Designing an antibody against a methylene-tetrahydrofolate reductase C-terminal domain-containing protein

A histidine on a target helix sits between aromatic rings from both chains of the starting antibody Fv. The target is a methylene-tetrahydrofolate reductase C-terminal domain-containing protein, and the site also takes in a second helix and nearby loops. Every structure and binding effect described here is computed rather than measured.

Target sequence: MAHEHFTCPFSHLILSGRCGCQFGAKDCVAEKEFGSCLNHNASDACQAVYYHLRDNSDFVLKTHHVNNLSVGQQSKIKMGGLLALQELMGVDNGDKIDDIKTLVTKIHINYLDLSRIPFSKLMPRIAKFKFRKKP

Starting design: VH: QVQLVQSGAEVKKPGASVKVSCKAFGYTSTFYYMHWVRQAPGQGLEWVGWINFVFGKTRYAQKFQGRVTMTRDTSISTAYMELSRLRSDDTAVYYCAREYLLLGIDFDSWGQGTMVTVSS VL: DIQMTQSPSSVSASVGDRVTIACQASQYISKYLNWYQQRPGKAPQLLIYAASNLHSGVPSRFSGSGSGTDFTLTINSLQPEDFATYYCQQSYSSSYTFGGGTKLEIK

Numbering runs sequentially along each chain, without an antibody numbering scheme. Each design is made from, and compared with, the template, meaning the best design so far.

1. How does light-chain Y32F alter the interaction with the target? The predicted interaction is enhanced. This CDR-L1 residue rests against target Phe23 both as tyrosine and as phenylalanine, so the aromatic contact appears not to need a hydroxyl. Elsewhere, heavy-chain Phe31 gains contact with target Leu112, though these small differences do not clearly explain the gain. This design becomes the template.

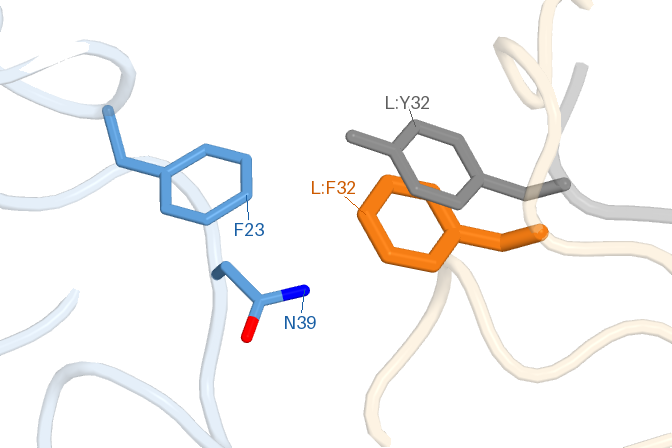
Light-chain Y32F is shown with the old side chain in gray, the new one in orange, and target Phe23 and Asn39 in blue. Throughout, dashed lines are the polar contacts of just the one model drawn; the text goes by what most predictions agree on, which may be fewer bonds.

2. Is binding better after heavy-chain Y27E + W50S + L101T and light-chain S94V? No, it is predicted to be far worse. In the template, heavy-chain Tyr27, Trp50 and Leu101 touch target Leu112, His40 and Ala45, respectively. Light-chain Ser94 hydrogen-bonds to target Glu4 and nestles against target Phe6 and His40. The new design has no reliable pose. Lost packing and the missing serine hydroxyl may both matter, but their effects cannot be separated.

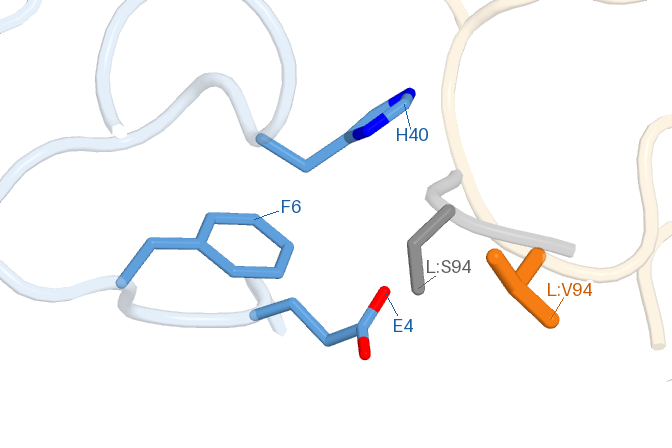
Light-chain S94V is laid onto the template's pose beside target Glu4, Phe6 and His40.

3. Is complex formation favored or disfavored by light-chain S93H + Y96N? It is strongly disfavored in the prediction. In CDR-L3, Ser93 hydrogen-bonds to target Glu4, while Tyr96 offers target His40 both a ring surface and a hydrogen bond. Histidine is bulkier than serine, and asparagine lacks tyrosine's reach. Either could disturb the fit, but the resulting complex is too uncertain to tell.

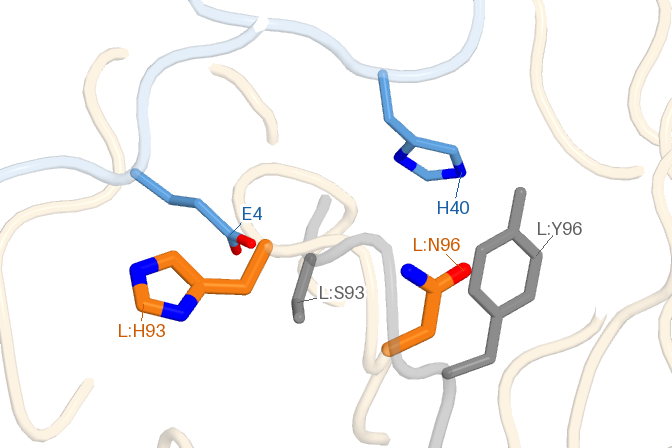
Light-chain S93H + Y96N appears with target Glu4 and His40.

4. Does heavy-chain E99R with light-chain S94G hurt binding? Yes, predicted binding suffers badly. Heavy-chain Glu99 in CDR-H3 hydrogen-bonds to target Asn41, and arginine puts a longer, oppositely charged donor where an acceptor was. Glycine removes the light-chain side chain that meets target Glu4, Phe6 and His40. No dependable pose emerges, and neither replacement can be blamed alone.

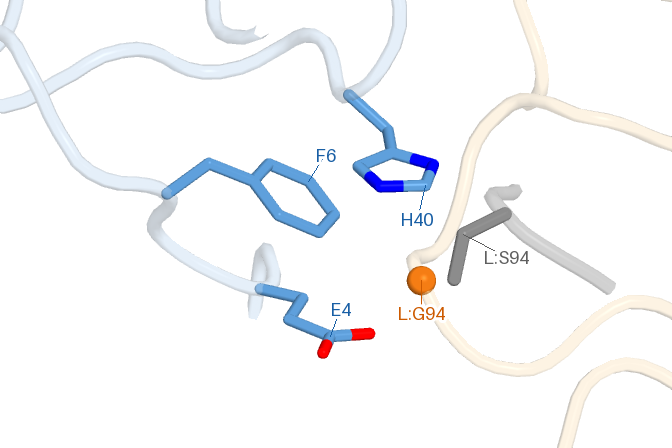
Light-chain S94G appears with target Glu4, Phe6 and His40.

5. Is binding lost with light-chain Y96S? Yes, computed binding declines steeply, and the antibody cannot be placed with confidence. Serine keeps a hydroxyl but holds it much nearer the backbone. This lone replacement suggests that target His40 needs the tyrosine ring, both to lean on and to bring the hydroxyl within bonding distance.

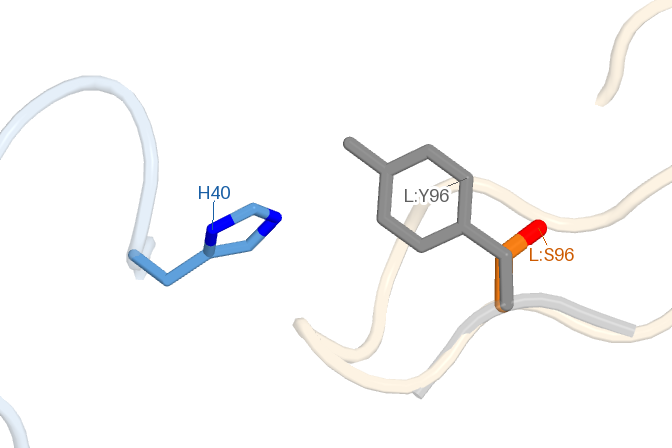
Light-chain Y96S is laid onto the template's pose beside target His40.

6. How does light-chain S94R change the interaction? The modelled interaction is greatly diminished. Serine fits against target Phe6 and His40 and bonds to target Glu4 through both backbone and side chain. Arginine might seem a natural partner for that glutamate, yet no credible pose results. The spot probably suits a small hydroxyl-bearing side chain.

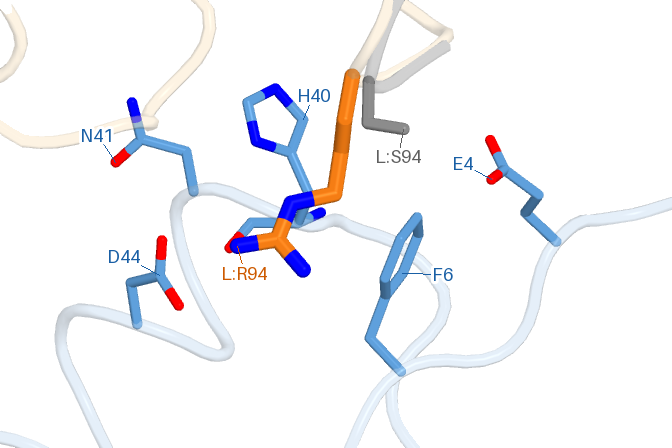
Light-chain S94R is overlaid on the template's pose near target Glu4, Phe6, His40, Asn41 and Asp44.

7. Is binding better after heavy-chain F55S with light-chain F32Y? No, it is expected to be much worse, and the pose is uncertain. Serine removes the CDR-H2 ring that covers target Asp44, Gln47, Ala48 and Tyr51. The light-chain replacement undoes design 1 beside target Phe23. Since both change together, the result does not establish that heavy-chain Phe55 is required.

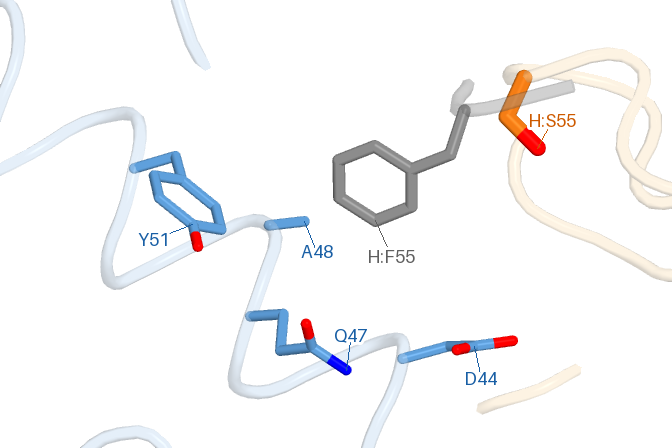
Heavy-chain F55S appears with target Asp44, Gln47, Ala48 and Tyr51.

8. Does heavy-chain Y33D favor or disfavor complex formation? It is predicted to disfavor it strongly. This CDR-H1 tyrosine hydrogen-bonds to target His40 and Asp44 and lies against both, as well as target Asn41. With aspartate, no trustworthy complex is found. Losing a ring that combines packing with hydrogen bonding is the likely cost, perhaps compounded by repulsion from target Asp44.

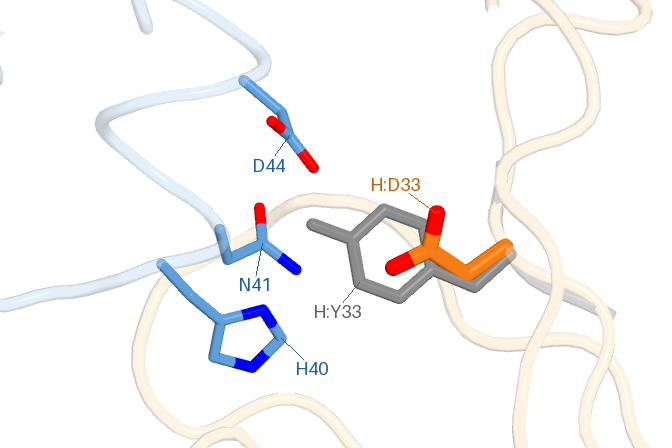
Heavy-chain Y33D is laid onto the template's pose beside target His40, Asn41 and Asp44.

9. Does heavy-chain L102G hurt binding to the target? No, it helps predicted binding greatly. The CDR-H3 leucine touches target Ala42, Ala45, Lys101, Val104 and His108, and its backbone hydrogen-bonds to target Asn41. Glycine gives up the packing, but its backbone now bonds to target Lys101 and Thr105 as well. Its small size and flexibility plausibly let the loop settle closer to the helices. Heavy-chain Leu103 also gains contact with target His108, while heavy-chain Phe31 leaves target Leu112. This design becomes the template.

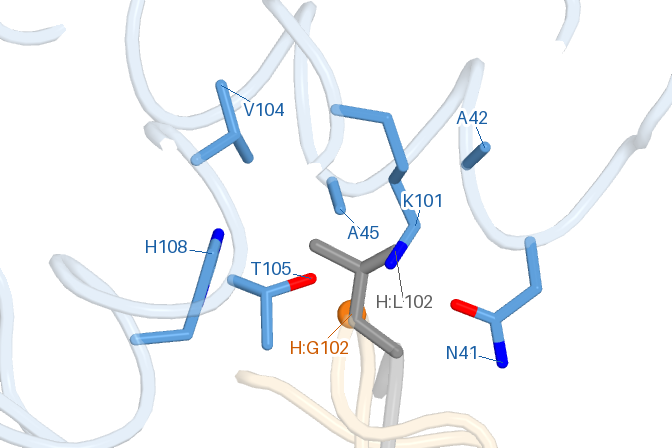
Heavy-chain L102G appears with target Asn41, Ala42, Ala45, Lys101, Val104, Thr105 and His108.

10. Is binding lost with light-chain S91Y + Y96R? Yes, predicted binding falls sharply, leaving no reliable pose. Light-chain Ser91 only grazes target Asn39, and tyrosine adds considerable bulk there. Arginine removes the ring that supports target His40. That loss may suffice, judging from design 5, although crowding could contribute.

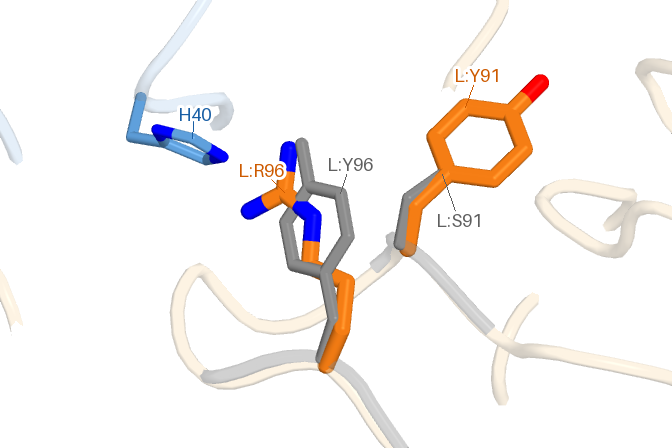
Light-chain S91Y + Y96R is overlaid on the template's pose beside target His40.

11. How do heavy-chain Y27W + F31V + Y33K and light-chain Y92H alter the interaction? The computed interaction is much diminished. Heavy-chain Trp27 only brushes target Leu112, where tyrosine had packed. Heavy-chain Val31 keeps target Ala48 and His108 but loses Asp113 and Leu114. Heavy-chain Lys33 hydrogen-bonds to target His40 and Asn41 and forms a salt bridge with target Asp44, but lacks the ring's packing. Light-chain His92 gives up target His3 for a glancing touch on His40. Elsewhere, CDR-L3 gains hydrogen bonds to target His40 and Asn41, while heavy-chain Trp50, Phe55 and Lys57 lose target His40, Ala48 and Asp44, respectively. The new polar contacts apparently cannot repay these combined losses.

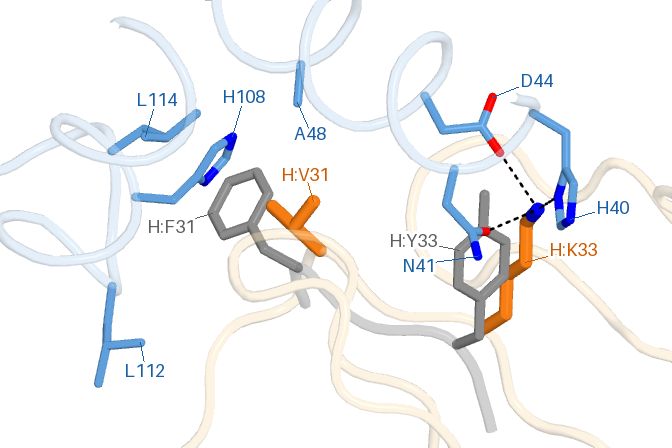
Heavy-chain F31V + Y33K appears with target His40, Asn41, Asp44, Ala48, His108, Leu112 and Leu114.

12. Is binding better after heavy-chain Y33S + K57S and light-chain Y92T + S94N? No, the prediction is far worse, with no dependable pose. The heavy chain loses its ring against target His40, Asn41 and Asp44, along with the lysine that pairs with that aspartate. The light chain loses the tyrosine at target His3 and the serine at target Glu4. Several anchors change at once, so their shares are unknown.

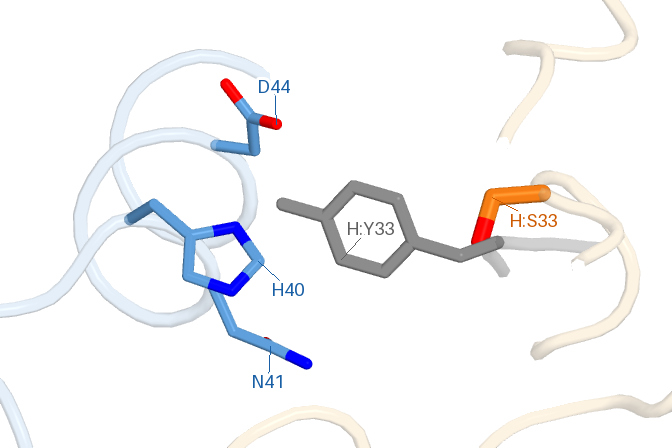
Heavy-chain Y33S is laid onto the template's pose beside target His40, Asn41 and Asp44.

13. Is complex formation favored or disfavored by light-chain Y92D? It is heavily disfavored in the model. This CDR-L3 tyrosine lies against target His3 and hydrogen-bonds to it. Aspartate is shorter and charged, and on this template it yields no convincing pose. Aspartate can also bond to histidine, so the contacts alone do not explain so large a drop.

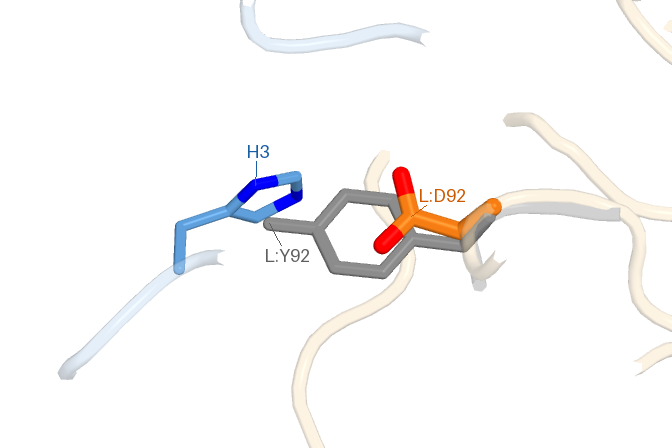
Light-chain Y92D is overlaid on the template's pose beside target His3.

14. Does heavy-chain F31Y + Y100L hurt binding? No, it is predicted to help. Heavy-chain Tyr31 covers target Ala48, His108, Asp113 and Leu114, just as phenylalanine does. Heavy-chain Leu100 retains the backbone hydrogen bond to target Asn41, which needs no ring. The unchanged contacts do not reveal why the pair helps or which replacement is responsible. Both pass into the template.

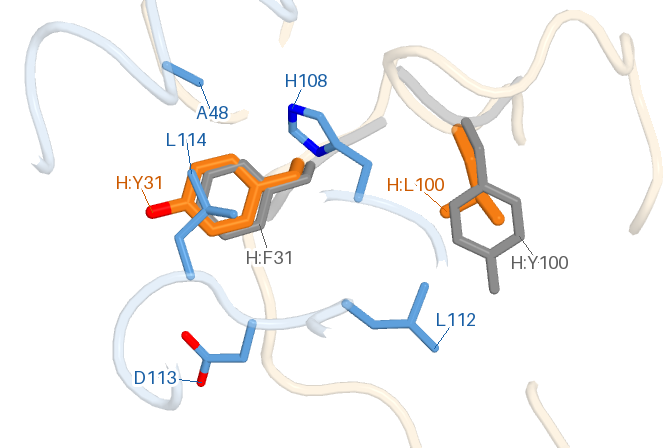
Heavy-chain F31Y + Y100L appears with target Ala48, His108, Leu112, Asp113 and Leu114.

15. Is binding lost with heavy-chain F55G + R59G? Yes, modelled binding declines severely, and the pose becomes unreliable. Heavy-chain Phe55 lies over target Asp44, Gln47, Ala48 and Tyr51, and heavy-chain Arg59 forms a salt bridge with target Glu4. The glycines remove both side chains and may also loosen CDR-H2, effects that this design cannot distinguish.

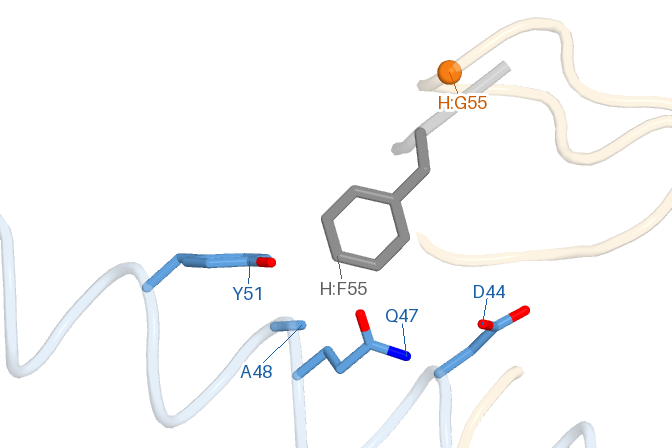
Heavy-chain F55G appears with target Asp44, Gln47, Ala48 and Tyr51.

16. How do heavy-chain T30I + F55S + G104D and light-chain Y92D alter the interaction? The predicted interaction is enhanced. In the template, heavy-chain Thr30 and Gly104 make no lasting target contact, and by now neither does light-chain Tyr92. Heavy-chain Ile30 touches target Asp113 and bonds backbone to backbone with target Leu112, while heavy-chain Ser29 loses its bond there. Heavy-chain Asp104 forms a salt bridge with target Lys101, and light-chain Asp92 touches and hydrogen-bonds to target His3. Heavy-chain Tyr31 gains contact with target Leu112 and a bond to the backbone of target Leu114. Against this, heavy-chain Ser55 loses the phenylalanine's helix contacts, and heavy-chain Leu103 leaves target His108. The gains seem to outweigh the losses, though no replacement earns sole credit. Comparison with designs 7 and 13 suggests that a replacement's effect depends on its surroundings. All four are kept.

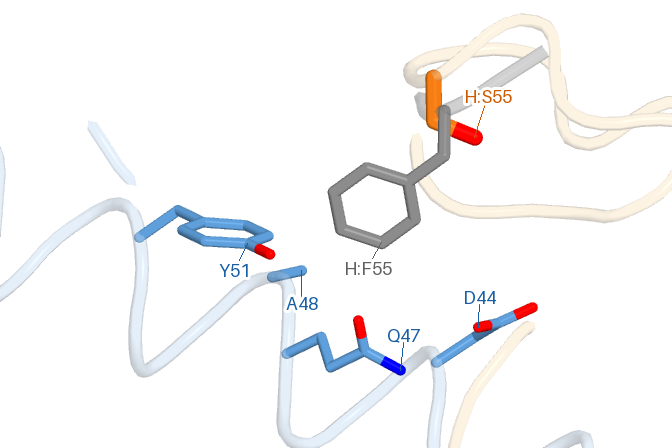
Heavy-chain F55S is shown beside target Asp44, Gln47, Ala48 and Tyr51.

Design 16 is the best overall, with a confidently modelled interface and far better predicted binding than the start. It carries heavy-chain T30I + F31Y + F55S + Y100L + L102G + G104D and light-chain Y32F + Y92D.

Final design: VH: QVQLVQSGAEVKKPGASVKVSCKAFGYTSIYYYMHWVRQAPGQGLEWVGWINFVSGKTRYAQKFQGRVTMTRDTSISTAYMELSRLRSDDTAVYYCARELLGLDIDFDSWGQGTMVTVSS VL: DIQMTQSPSSVSASVGDRVTIACQASQYISKFLNWYQQRPGKAPQLLIYAASNLHSGVPSRFSGSGSGTDFTLTINSLQPEDFATYYCQQSDSSSYTFGGGTKLEIK

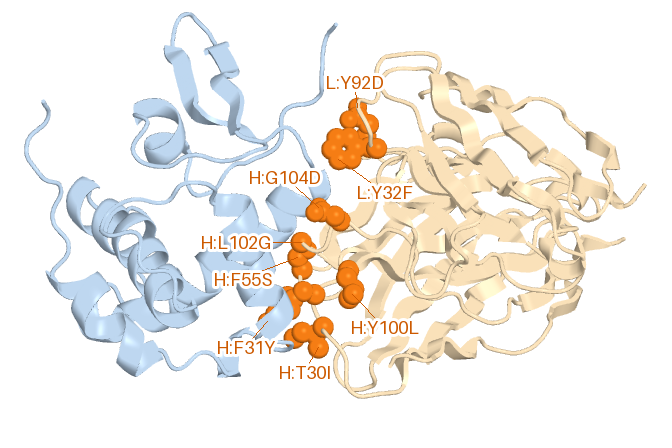
The whole final complex shows the target in pale blue, the binder in pale orange, and side chains that differ from the start as orange spheres.

What does this target want from a binder? The predictions favor heavy-chain Tyr33 and light-chain Tyr96 around target His40, each supplying a ring and a hydroxyl, with small light-chain Ser94 beside target Glu4. They favor glycine at heavy-chain 102, whose backbone reaches target Asn41, Lys101 and Thr105, and phenylalanine at light-chain 32 against target Phe23.

Evidence from combined replacements is less certain, but supports an aromatic residue at heavy-chain 31, isoleucine at heavy-chain 30, and heavy-chain Glu99, Lys57 and Asp104 facing target Asn41, Asp44 and Lys101, respectively. The predictions disfavor short or charged substitutes for the central tyrosines and bulk at light-chain 94. The rings at heavy-chain 55 and light-chain 92 prove dispensable only in a design that gains contacts elsewhere.